Side-chain replacements in a minibinder against a Vibrionaceae 8-oxo-dGTP diphosphatase

A tryptophan, set on a helix among charged side chains, was the most distinctive residue of the site on this target, the 8-oxo-dGTP diphosphatase of Vibrionaceae. Its partner was an 85-residue minibinder. All structures were computed, and every statement about binding came from a prediction for the interface rather than a measurement.

Target sequence: MMSAPILVVAGVLTDGDKILITQRFDNEGGLWEFPGGKVEQGESEPGALVRELWEELGIKVKVGEYLTETLHHYPAKSILLKSYRCELVEGDIALHCHQAKAWITPSESDAYTFSDADKPLVELLKNK

Starting binder sequence: GPPPFSEDELREILRRALEEGAPEVPADAVPPDAMPYIMDQEVGGERVSVLIYPVRDEDGRPVLRVWVRRADGERVVIDVPLRRQ

Modelled complex:
């Protein structure tokens, strides 16, 4: 029996027509992604996202619209990535867990190499 | 949802966790959809950023997890046990 996929949440933080993307450290592959992380046992999905964005970026957000989910299979594990729109409530972005950030329009995403699990969300946002 | 505790109660939980060890807190005081609570606190003249949220530890036990980010970037995590009936 395959184990259940790991539940991961990601946030789409917007500023006008731009969205926030973040880059993992080179020793983790250096791929771009939407910020987020694993939902811990006993957490709600919006709660985990508020926690993850505080941990990773030092900001307080309000979680809004559910956008999409992607089941992605890696050789050793599967992840279920659930994505939500987020609004900045308070704070200035600080990179605690990433090497870079960028505010981009969705069409500018072609200039960036995203993790495979994030690509369906990128395509959703480009077609909006 | 609103936090499970008032701001005064959360500050007291934080004080006890940092100074006296983490006492147990009744689980029925935590709503099933409780959202993380974020606050700034001054401790000994140092400003710290605190996140408090309900979660389960590695043994599956319910806890109220307190993350403290200190001014130098050091992170301290304290789990406050939630007593269940």

In the starting model, that tryptophan, W54, was surrounded by binder strand residues I38, S49, L51, W67 and R69. Binder loop residues M35 and P36 lay against the early part of the same target helix, while binder Y53, V55 and R56 followed the target loop from E40 to E43. Each variant was built on and compared with the current lead, initially this starting design.

(1) With R to W at position 69, the binder was predicted to bind worse. On the third strand, R69 had rested against target W54 and H96 and hydrogen-bonded to the backbone of target E55. A rigid indole may have fitted poorly where a flexible polar chain had been, although the variant could not be placed reliably on the target.

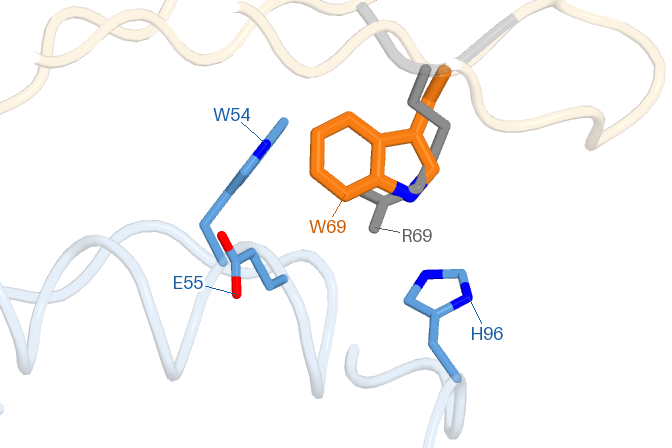
R to W at binder position 69, with the old side chain in gray, the new one in orange and target W54, E55 and H96 in blue. Here and below, any dashes link polar atoms that lie close in one sampled model; a bond that most other predictions lack is treated as absent in the text.

(2) R to T at position 69 also underperformed in silico. Threonine is short and branched near the backbone, so it probably could not reproduce arginine's reach to target E55 and H96. No dependable model of the complex was available to confirm this.

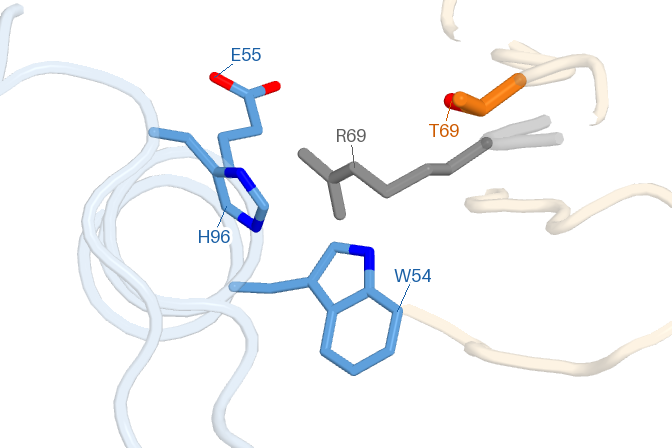
R to T at binder position 69, beside target W54, E55 and H96.

(3) The variant carrying L to D at position 51 was predicted to bind worse. L51, on the binder's second strand, had lain against target R51 and W54. The variant's placement was uncertain, but aspartate would remove nonpolar surface from beside the indole and put a charge where it would probably be poorly hydrated.

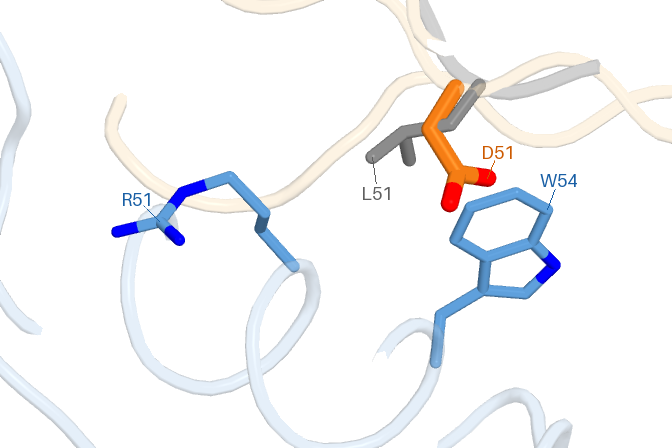
L to D at binder position 51, superimposed on the earlier pose, with target R51 and W54.

(4) V to T at position 55 underperformed the current lead in silico. This second-strand valine had touched target E40 and E43, whereas the threonine variant had no well-defined binding mode. The two side chains are nearly the same shape, which suggested that exchanging a methyl for a hydroxyl was unfavorable even beside glutamates.

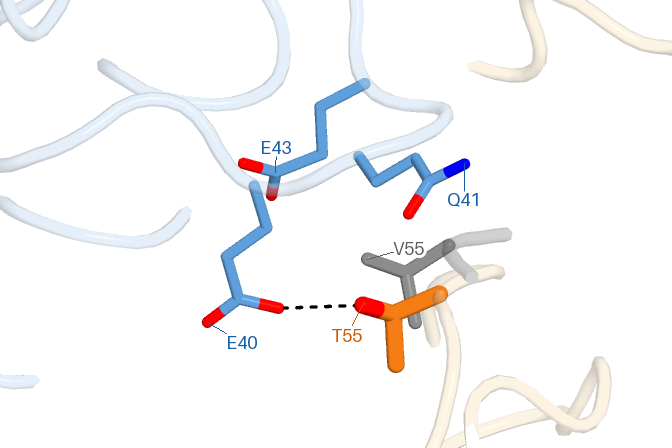
V to T at binder position 55, near target E40, Q41 and E43.

(5) P to L at position 36 gave a variant predicted to bind worse. The binder's loop proline had sat against target G47 and V50, where glycine's lack of a side chain allows a close approach to the helix. Leucine may have been too bulky or loosened the loop, but its contacts could not be assigned.

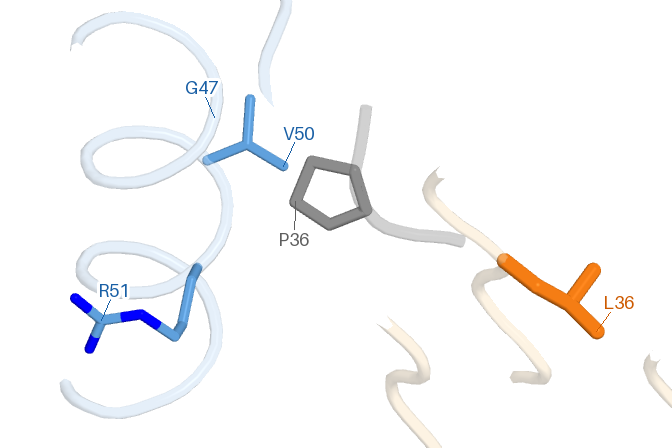
P to L at binder position 36, overlaid on the earlier pose, with target G47, V50 and R51.

(6) In silico, L to R at position 51 underperformed. It exchanged the leucine touching target R51 and W54 for a long cation that the target arginine might repel, and no trustworthy pose emerged. Since both charges had fared poorly here, loss of nonpolar packing was the simpler inference. The starting design remained the current lead.

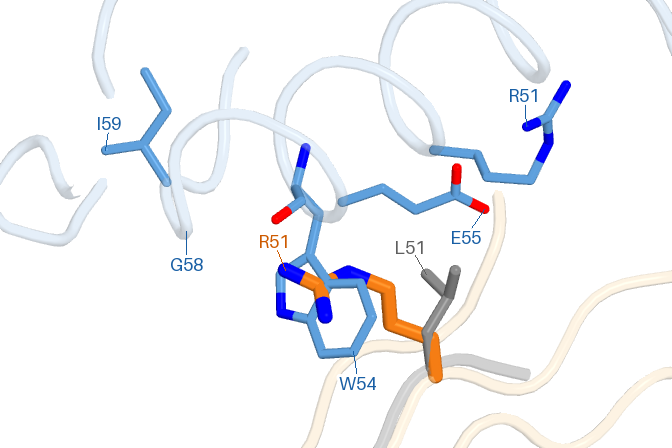
L to R at binder position 51, placed on the earlier pose, with target R51, W54, E55, G58 and I59.

(7) With R to L at position 56, the binder was predicted to bind better. Both residues, on the second strand, made a backbone-to-backbone hydrogen bond with target Q41 and lay against target Q41 and G42. Such a bond does not require a particular side chain, and the unchanged contacts did not explain the gain. The replacement was carried forward.

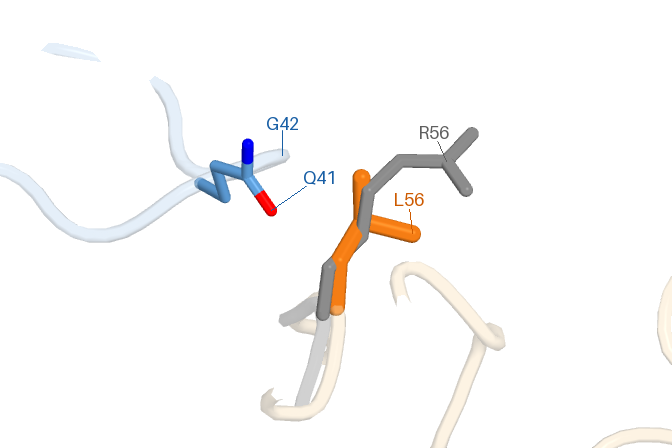
R to L at binder position 56, alongside target Q41 and G42.

(8) W to R at position 67 outperformed the current lead by a wide margin in silico. The third-strand tryptophan had leaned on target W54 and E55. Arginine preserved those contacts, added packing against target R51 and formed salt bridges with target E40 and E55, while binder V55 regained contact with target E43. Its aliphatic stem could still pack while its charged tip paired with the glutamates, which probably outweighed the nearby like charge of R51. This variant became the current lead.

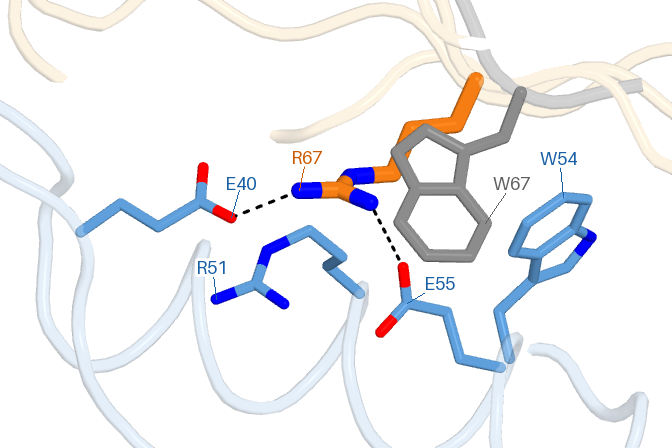
W to R at binder position 67, among target E40, R51, W54 and E55.

(9) The variant with L to V at position 14 was predicted to bind better. Neither side chain, in the binder's first helix, made lasting contact with the target, so the interface offered no explanation. V14 was retained together with L56 and R67.

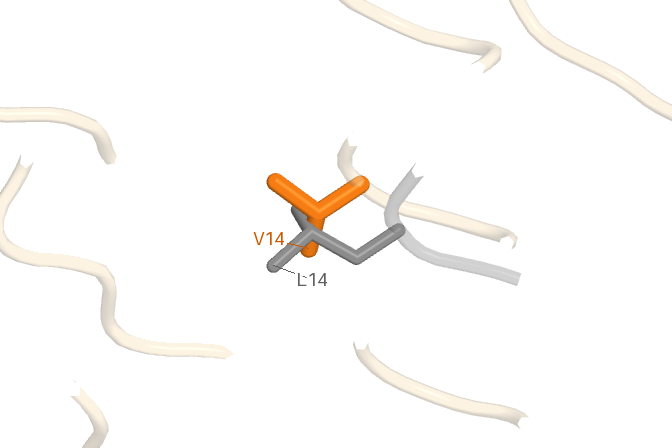
L to V at binder position 14, with no target residue near enough to be drawn.

(10) V to N at position 55 underperformed severely in silico. In the current lead, valine had rested on target E40, and asparagine hydrogen-bonded to it instead. Binder R69 gained a hydrogen bond to the backbone of target W54, but binder L56 lost both its backbone bond and its packing with target Q41. The new polar contacts apparently did not compensate for the disturbed pairing of strand and loop.

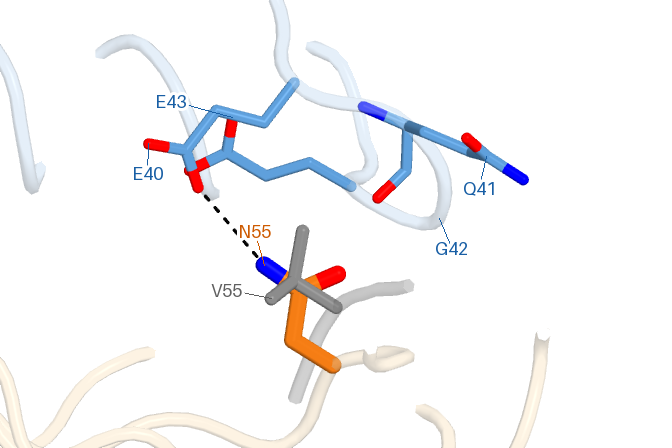
V to N at binder position 55, with target E40, Q41, G42 and E43.

(11) A binder bearing V to L at position 55 was predicted to bind far worse. Leucine touched target E40 just as valine had, leaving the decline unexplained by contacts. Taken with the threonine and asparagine variants, it suggested a need for a side chain both compact and nonpolar, perhaps helped by valine's preference for strands.

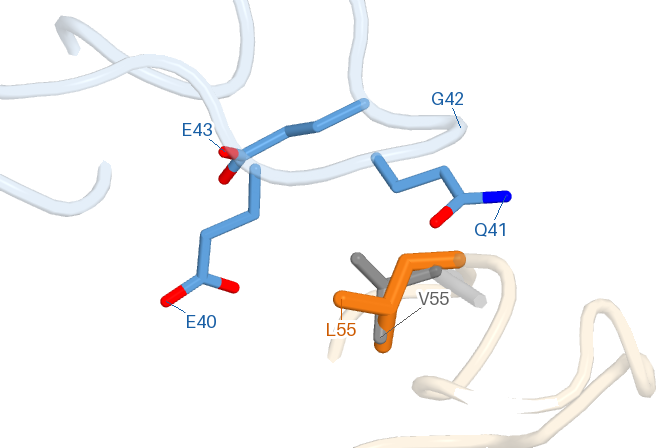
V to L at binder position 55, next to target E40, Q41, G42 and E43.

(12) L to P at position 51 greatly underperformed the current lead in silico. Leucine had covered target R51 and W54, whereas the proline variant could not be positioned with confidence. Proline offers less nonpolar reach and lacks a backbone amide hydrogen, so it may have disrupted both the packing and the strand itself.

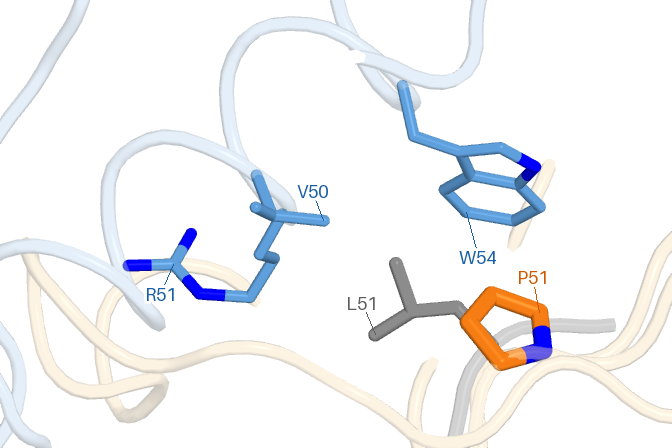
L to P at binder position 51, superimposed on the earlier pose, with target V50, R51 and W54.

(13) P to L at position 2 outperformed the current lead in silico. This loop position near the binder's amino terminus had no persistent target contact before or after, and the reason for the gain was unclear. The hydrogen bond from binder S49 to target W54 disappeared, suggesting that it was dispensable. The replacement was kept.

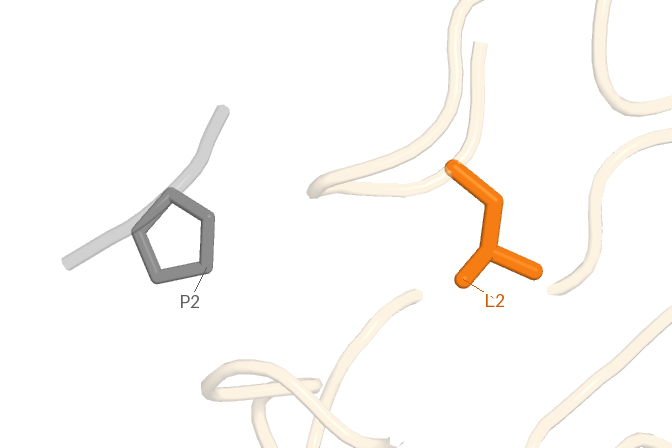
P to L at binder position 2, with the old binder overlaid on the new pose and no target residue close enough to show.

(14) With R to N at position 69, the binder was predicted to bind about as well as the current lead, which stayed in place. By this stage R69 touched only target W54, and asparagine did the same. The earlier tryptophan and threonine variants had been made when R69 also reached target E55 and H96. The position may therefore have become less important, or asparagine may simply have suited it better than those residues.

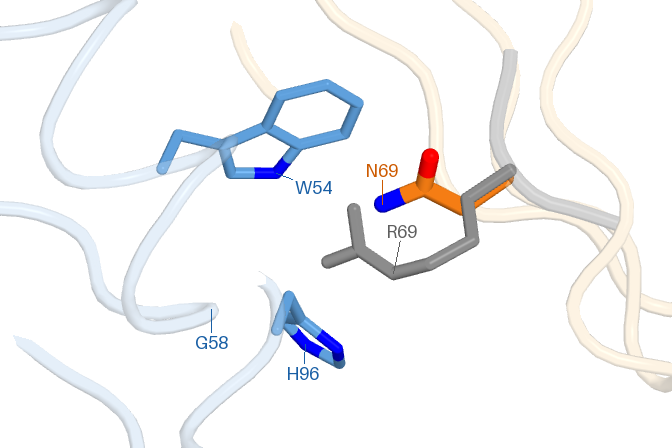
R to N at binder position 69, near target W54, G58 and H96.

(15) P to Y at position 36 produced a variant predicted to bind much worse. Proline had fitted against target G47 and V50, but tyrosine found no stable partner. Binder M35, Y53 and R67 lost contact with target P46, E43 and W54, respectively, although binder R69 reached target H96. As with leucine, a larger residue in place of the rigid proline seemed to spoil the close fit, here with effects across the interface.

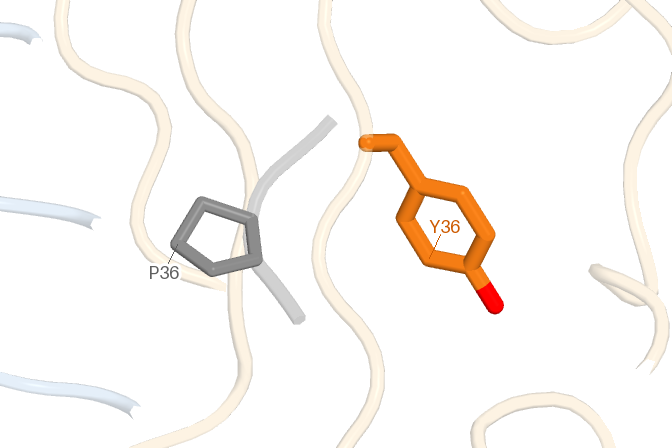
P to Y at binder position 36, with the old binder superimposed on the new pose and no target residue within drawing range.

(16) In silico, I to W at position 38 underperformed heavily and was not kept. The first-strand isoleucine had lain against target W54 and K60. Tryptophan retained these and added target I59 and E90, while binder R69 gained contact with target H96 and a hydrogen bond to the backbone of target W54. The added contacts did not account for the decline, though the large ring may have strained the fit.

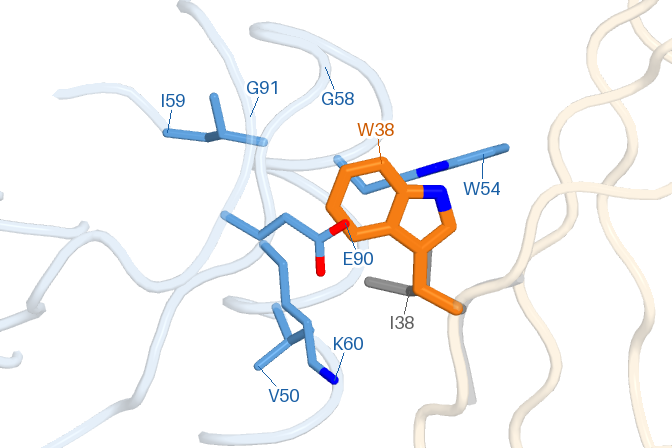
I to W at binder position 38, with target V50, W54, G58, I59, K60, E90 and G91.

The best design overall was variant 13, which was predicted to bind far better than the start and had a confidently modelled interface. It combined P to L at position 2, L to V at position 14, R to L at position 56 and W to R at position 67.

Final binder sequence: GLPPFSEDELREIVRRALEEGAPEVPADAVPPDAMPYIMDQEVGGERVSVLIYPVLDEDGRPVLRVRVRRADGERVVIDVPLRRQ

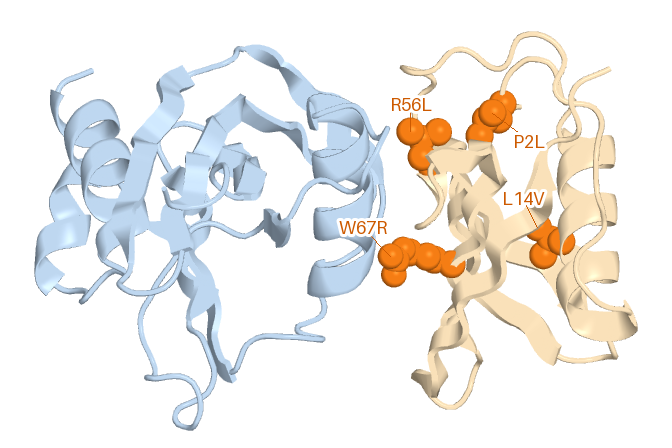
The final complex, with the target in pale blue, the binder in pale orange and side chains that differ from the start as orange spheres.

The predictions favored a binder that met target W54 with aliphatic side chains, I38 and L51, and answered the neighboring glutamates with positive charge. Binder R67, which brought the largest predicted gain, bridged target E40 and E55. In the final model, binder R65 also formed a salt bridge with E40 and binder Y53 hydrogen-bonded to it, while binder R75 engaged the backbone of E55 and touched target H96, although these positions were never varied.

Elsewhere, the predictions favored compact binder residues: proline at 36 against the target helix, and valine at 55 against the target loop. Leucine was preferred to arginine at 56, with the backbone bond to target Q41 intact, and position 69 accepted arginine or asparagine in the final background. L2 and V14 were favored without any steady target contact. The replacements to avoid were charge or proline at 51, polar or larger residues at 55, added bulk at 36 or 38 and, at least in the starting background, tryptophan or threonine at 69.